The binder covers a mostly helical surface of an IreB family regulatory phosphoprotein, where charged side chains lie among hydrophobic ones beside a short polar loop. It is an antibody Fv, numbered sequentially along each chain. Every structure and outcome here is a computed prediction, and none comes from an assay.

Target: MDNSTITFSLDEVREADMKRILLTVYDALKEKGYNPISQLVGYLLSEDPTYITTHNNARSLIRRIDRDELLKAMVRSYLGE

Starting design: VH: DVQLQESGPSLVKPSQTLSLTCSVTGDSITNDIWSWIRKFPGNRLEYMGYVLKSGGVLYNPSLKSRISITRDTSKNQYYLDLNSVTTEDTATYYCANYLNFYWGQGTLVTVSA VL: DIVLTQSPATLSVTPGNSVSLSCRASQSVSDYLHWYQQKSHESPRLLIKFVFSRVSGIPSRFSGSGSGTDFTLSINSVETEDFGMYFCQQSQQLPETFGGGTKLEIK

Predicted structure:
């Protein structure tokens, strides 16, 4: 596998890992009685981690995601890319 | 509901190619990353490789010279080819999605003369 | 490759008692550590993701703890349906790897 193929493959895996984290954070927020979408949007707009519960270590997990890369993936998904 | 089913021969001779099919129902295989995982006698599990949403592949380096994973989106199937097998490749082979929520039932492949 | 070492290899328990299963990583996997159950003649089933988070439908008697290199799966008041193999798995680094498993059996 050449370098360009490896790089492309790792980008897809990184996006899948972001989804895995996002689903886990969503569940943690829901378990604590928040509206998960509202809290995630608040976090994305502000960079304020207190939007994200500490339950199940979700606050720490969401910080592992590059916010720019997550927004890019979400825009791509919405546009049908 | 997403379901995965492995199929293929249960017995392969040494030096031959082990070929398996995973049939996926309930979702398009273009919507996820799909993997092959094997469980050896003695309960050791090993990721073999993945086929990505783009159709690209990522292989475990320990298998890189011998493994090929492909897919047929019109049949909603993906495939494992493992070349030059030895008795050490005897294992139960599973297909699964990347997040590991959906697994096939597994198929035992024995490599022997 | 990151090696995950599970201990004990076999754990015998009377139903109703509680147990702890250990998983130790050869290098930090942060909190990218997941737990699976596999009963006889079944495929593996994801129990807990990211150390702490139970998958929907998993009973609350299952819980996870740890960080970095040392992780524990705890089963409070083991039930007869809990007997089988338990595996940890790391997703910090490719290739993703599994531990060697702990067999939970009736005493």
């Amino acid at each position: 596998m050449d370098n360009s193929t490896i790089t492309f493959s790792l980008d897809e895996v990184r996006e899948a890992d972001m989804k895995r984290i996002l689903l886990t954070v969503y569940d943690a927020l829901k378990e604590k009685g928040y509206n998960p979408i509202s809290q995630l949007v608040g976090y994305l707009l502000s960079e304020d981690p207190t939007y994200i519960t500490t339950h199940n270590n979700a606050r720490s997990l969401i910080r592992r995601i590059d916010r720019d890369e997550l927004l890019k993936a979400m825009v791509r998904s919405y546009l049908g890319e | 509901d997403v379901q995965l089913q492995e199929s293929g021969p249960s017995l392969v001779k040494p030096s031959q190619t082990l070929s398996l099919t995973c049939s996926v129902t309930g979702d398009s295989i273009t919507n996820d990353i799909w993997s092959w995982i094997r469980k050896f006698p003695g309960n050791r599990l090993e990721y073999m490789g993945y086929v990505l949403k783009s159709g690209g592949v990522l292989y475990n380096p320990s298998l890189k010279s011998r493994i090929s994973i492909t897919r047929d989106t019109s049949k909603n199937q993906y495939y494992l080819d493992l070349n030059s097998v030895t008795t050490e490749d005897t294992a139960t082979y599973y297909c699964a999605n990347y997040l590991n929520f959906y697994w096939g039932q597994g198929t035992l492949v024995t490599v022997s003369a | 490759d990151i090696v995950l070492t599970q201990s004990p290899a076999t754990l015998s328990v009377t139903p109703g008692n509680s147990v702890s299963l250990s998983c130790r990583a050869s290098q930090s996997v942060s909190d990218y550590l997941h737990w699976y159950q596999q009963k006889s003649h079944e495929s593996p089933r994801l129990l807990i993701k990211f150390v702490f988070s139970r998958v929907s439908g998993i009973p609350s008697r299952f819980s996870g703890s740890g960080s970095g290199t040392d992780f524990t799966l705890s089963i409070n008041s083991v039930e007869t349906e809990d007997f089988g193999m338990y595996f940890c798995q790391q997703s910090q680094q490719l290739p993703e790897t599994f531990g060697g498993g702990t067999k939970l059996e009736i005493k």

Each design is built on, and compared with, the best so far, called the parent sequence.

The first swap is light Y32F, in CDR-L1. So here's the deal with this variant: it is predicted to bind the target better. Tyrosine lies against target I21 and R64, and phenylalanine keeps the R64 contact. The hydroxyl has no hydrogen bond to the target, so removing it may spare the cost of burying a polar group. The swap joins the parent sequence.

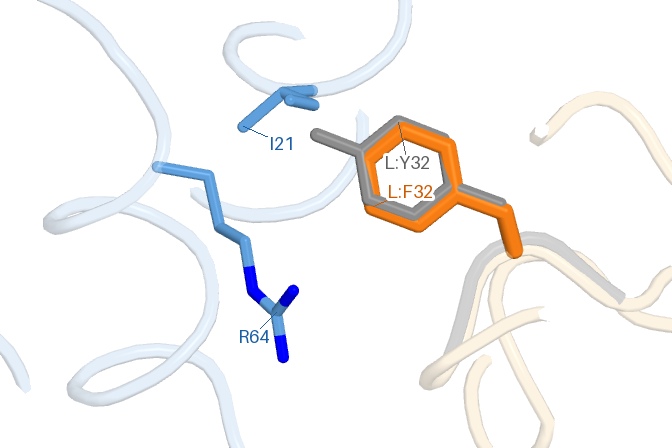
Light Y32F beside target I21 and R64, with the old side chain gray, the new one orange and target residues blue. The close-ups each come from a single predicted structure, whose polar contacts are dashed; only those that persist from model to model count as bonds in the text.

For the heavy L99N variant, in CDR-H3, predicted affinity improves. Leucine rests on target R20, whereas asparagine turns to target K19. Heavy Y98 gains a backbone hydrogen bond to R20 and heavy F101 settles against it, while light H34 loses its bond there and light F32 trades target R64 for D17. A small polar residue may suit these charged surroundings better. This swap is also kept.

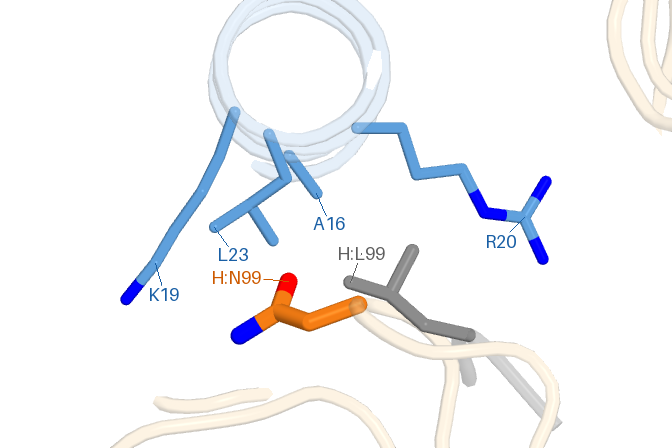
Heavy L99N with target A16, K19, R20 and L23.

With heavy S54D in CDR-H2 and heavy Y98W in CDR-H3, the modelled interaction is severely undermined, and no reliable complex emerges. S54 hydrogen-bonds to target E12, which an aspartate would probably repel. Y98 hydrogen-bonds to target D17 and R20, and tryptophan is bulkier and lacks its hydroxyl. Either swap could be responsible.

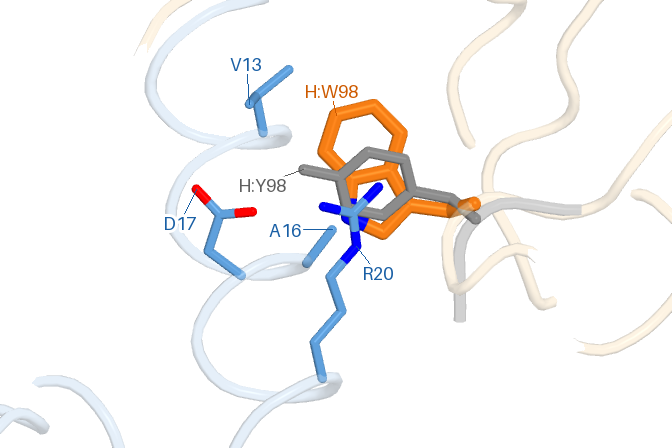
Heavy Y98W with target V13, A16, D17 and R20.

In silico, the affinity of heavy L58I, in CDR-H2, is on par with the parent sequence. Leucine contacts target S9, while isoleucine only grazes target V13. Either hydrophobic shape seems acceptable, and leucine stays.

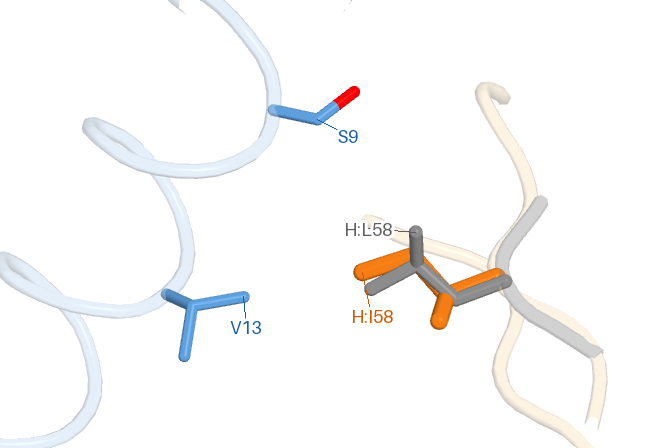
Heavy L58I with target S9 and V13.

Next door, heavy V57T seems inconsequential for predicted binding. Neither valine nor the similarly shaped threonine makes lasting contact with the target, so the added hydroxyl has little to act on.

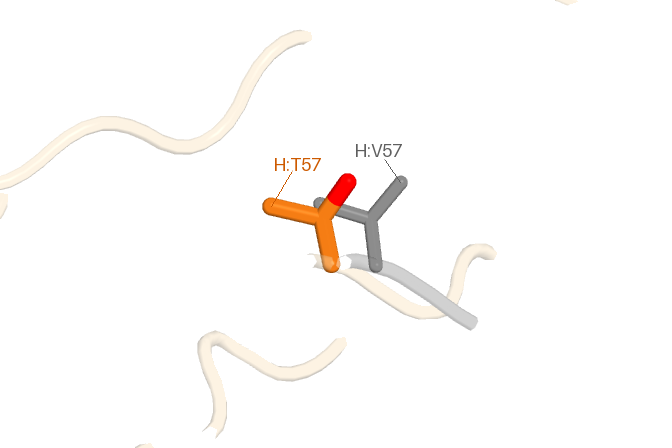
Heavy V57T, with no target residue near enough to draw.

The light F52Y variant, in CDR-L2, is predicted to bind about the same. Phenylalanine lies against target loop residues N56 and N57. Tyrosine keeps only N57, and its hydroxyl finds no partner on the target.

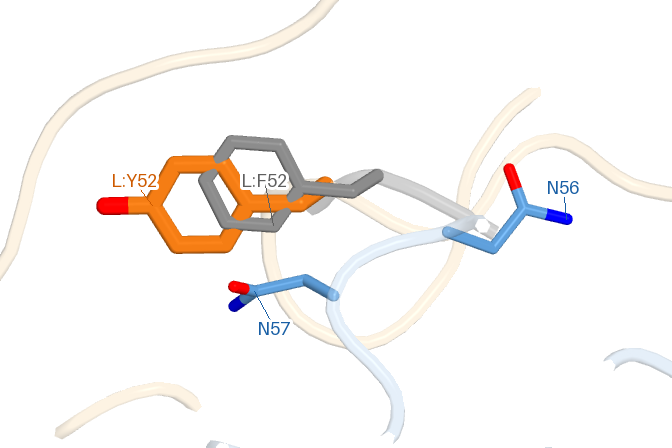
Light F52Y with target N56 and N57.

For heavy G56S in CDR-H2 with heavy F101D in CDR-H3, computed affinity holds steady. Serine brushes target E12, which glycine does not reach, and aspartate gives up the ring's contact with target R20. The binder shifts: heavy Y98 releases R20, heavy N99 moves against it, and light D31 and F32 pick up target N57 and R64, respectively. Gains and losses may cancel, and neither swap is kept.

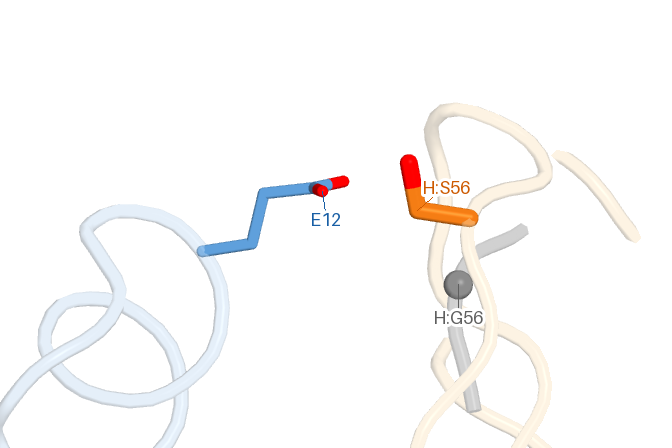
Heavy G56S with target E12.

With light F32L in CDR-L1 and light L94Q in CDR-L3, the predicted interaction is weakened. The ring at 32 covers target D17 and I21, but leucine merely skims target R64. Position 94 moves from target V13 to L10, and light E96 loses its salt bridge to target R20. Poorer hydrophobic packing is a plausible cause, though the two swaps cannot be separated.

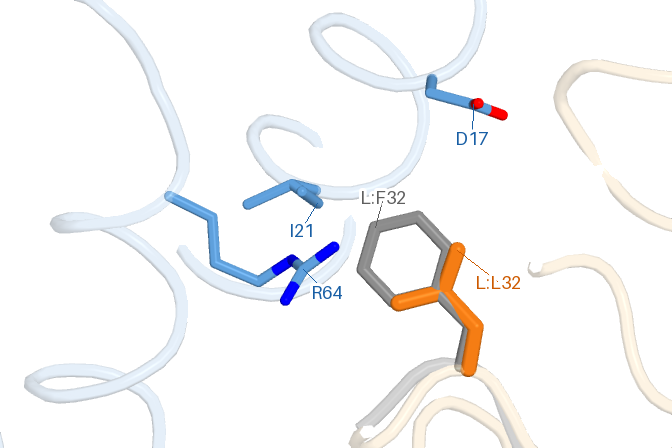
Light F32L with target D17, I21 and R64.

In silico, heavy N99D with light L94S falls far below the parent sequence in affinity, leaving no trustworthy binding arrangement. Aspartate puts a charge where asparagine meets target K19, and serine removes the leucine that covers target V13. An acid near lysine looks attractive, so the old contacts do not readily explain a drop this large, and neither swap can be singled out.

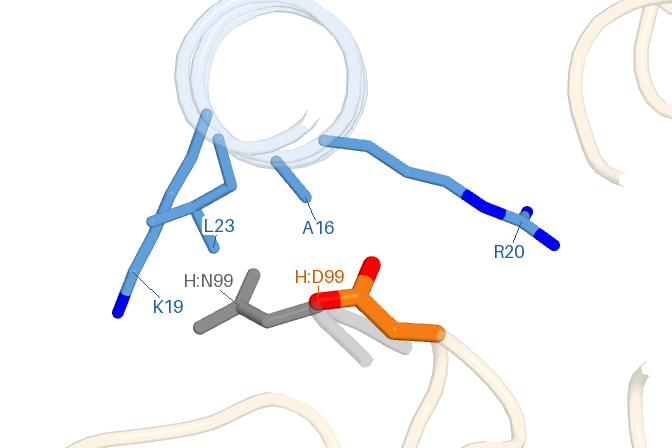
Heavy N99D with target A16, K19, R20 and L23.

Light S91G, in CDR-L3, appears to make no difference to predicted binding. Serine has only glancing contact with target D17 and R20, and glycine still grazes D17, so there is apparently little to lose.

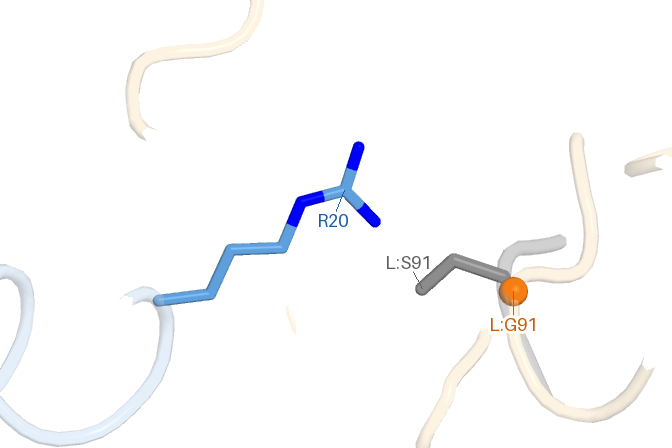
Light S91G with target R20.

Here's the deal with heavy Y98L: it is predicted to bind far worse, and the model cannot place it with confidence. Tyrosine lies across target A16, D17 and R20 and hydrogen-bonds to the latter two. Leucine offers neither a flat ring nor a hydroxyl. Because this swap comes alone, it points directly to the tyrosine's importance.

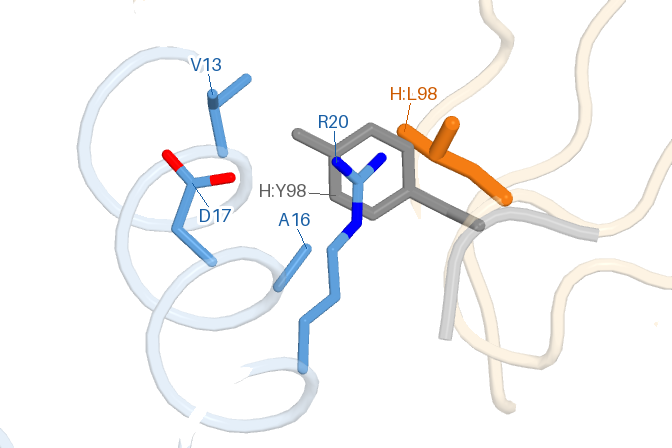
Heavy Y98L with target V13, A16, D17 and R20.

For the light F52T variant, predicted affinity holds steady. The smaller threonine only just reaches target N56 and N57, where phenylalanine sits snugly. Together with the tyrosine result, this suggests that the ring contributes little.

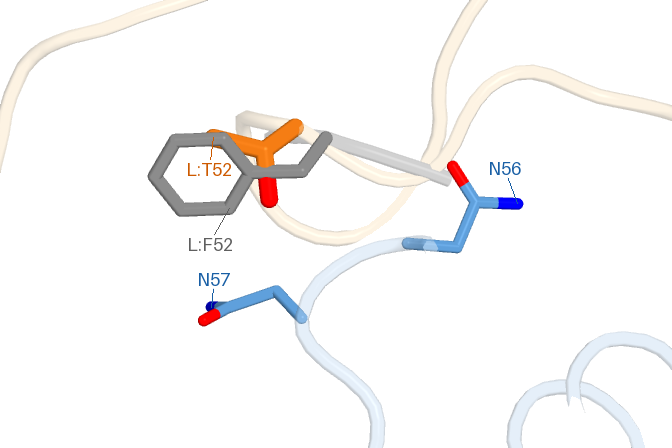
Light F52T with target N56 and N57.

With light S53G, also in CDR-L2, the modelled interaction is undisturbed. Serine rests on target N56 and hydrogen-bonds to its backbone, while glycine retains only a faint contact. That bond seems dispensable, perhaps because water can replace it.

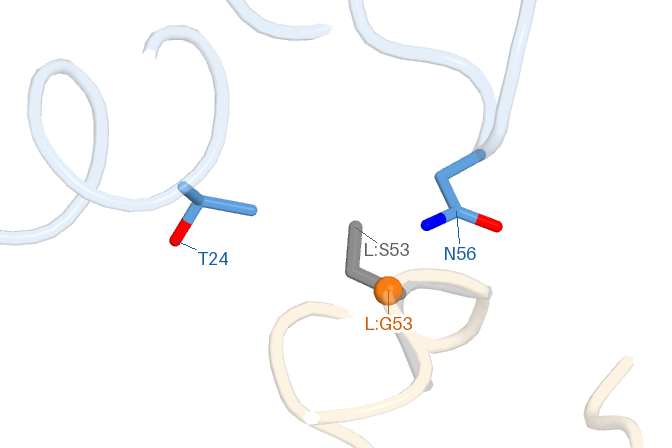
Light S53G with target T24 and N56.

In silico, light E96N, in CDR-L3, matches the parent sequence in affinity. The salt bridge to target R20 disappears, and asparagine makes no stable contact. Heavy Y98 loses its hydrogen bonds to R20, but heavy N99 moves there from target K19, and light D31 and F32 engage target N57 and R64. This rearrangement may compensate, and the glutamate stays.

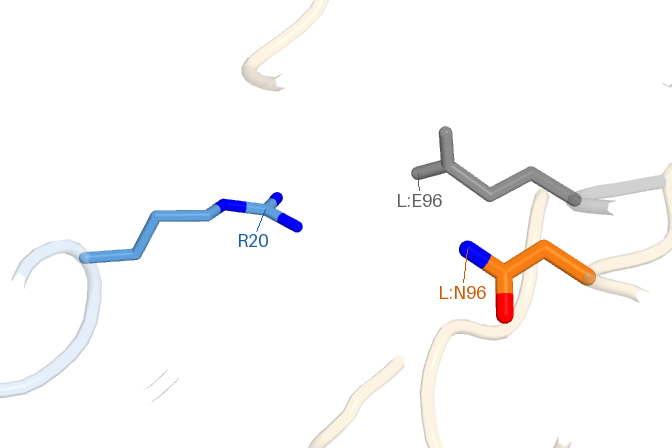
Light E96N with target R20.

It seems that light S53T is unfavorable to predicted binding. Threonine keeps serine's contact and backbone bond with target N56 and adds contact with target T24, yet light D31 loses its salt bridge to target R64. Since glycine is tolerated, the extra methyl group may be nudging the light chain out of place.

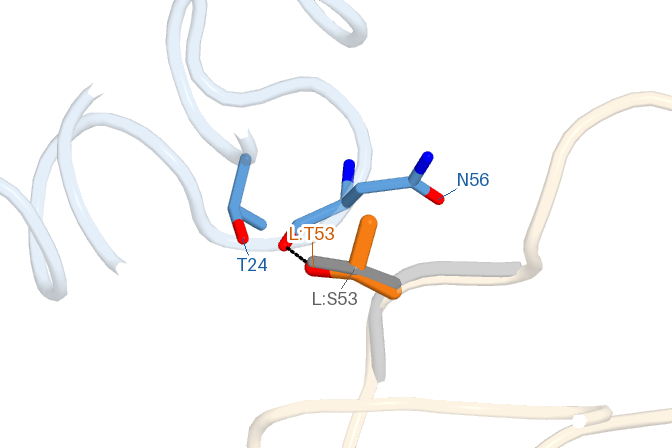
Light S53T with target T24 and N56.

Heavy F101E paired with light E96R is predicted to bind the target better. Light 96 exchanges a salt bridge to target R20 for one to target D17, although the arginine sits near R20's like charge. Heavy E101 has no lasting target contact. Heavy N99 takes over from Y98 at R20, packing against it and bonding through its own backbone, and heavy L58 meets target V13. The new bridge may help, but neither swap is tested alone. Both are kept.

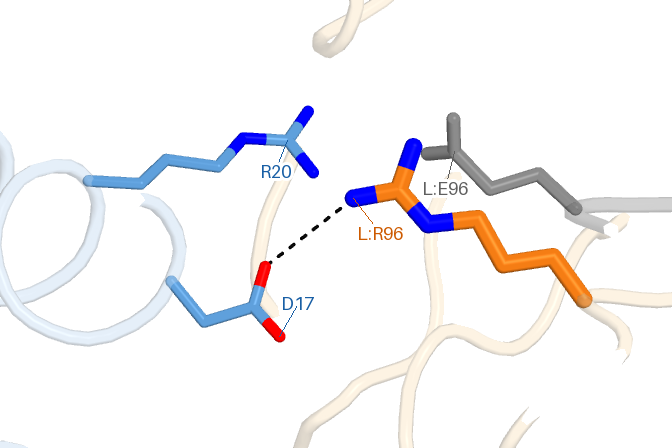
Light E96R with target D17 and R20.

The best design overall carries heavy L99N and F101E with light Y32F and E96R. It is predicted to bind far better than the starting design, with a confidently modelled interface.

Final design: VH: DVQLQESGPSLVKPSQTLSLTCSVTGDSITNDIWSWIRKFPGNRLEYMGYVLKSGGVLYNPSLKSRISITRDTSKNQYYLDLNSVTTEDTATYYCANYNNEYWGQGTLVTVSA VL: DIVLTQSPATLSVTPGNSVSLSCRASQSVSDFLHWYQQKSHESPRLLIKFVFSRVSGIPSRFSGSGSGTDFTLSINSVETEDFGMYFCQQSQQLPRTFGGGTKLEIK

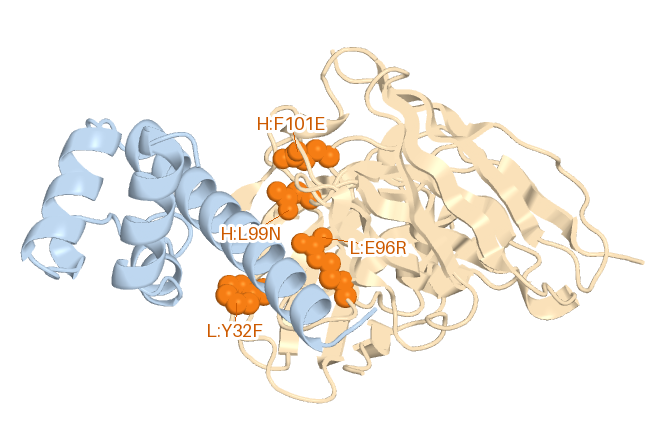
The final complex, with the target pale blue, the binder pale orange and side chains that differ from the start as orange spheres.

The predictions favor a binder centered on target D17 and R20. They call for tyrosine at heavy 98, packing on A16 and bonding to D17, and neutral, polar asparagine at heavy 99. Arginine at light 96 is favored in combination with glutamate at heavy 101. Light 32 does best with phenylalanine, against target I21 and R64. Light F50 covers target R20, I21, T24 and L61, light D31 pairs with target R64, and heavy S54 bonds to target E12, though none of these three is varied alone.

Heavy 57 and 58 and light 52 and 91 accept the alternatives tried without predicted gain. The models argue against leucine at heavy 98 and against anything as bulky as threonine at light 53. Paired swaps also suggest caution with aspartate at heavy 54 or 99, tryptophan at heavy 98, leucine at light 32 and polar replacements for light L94.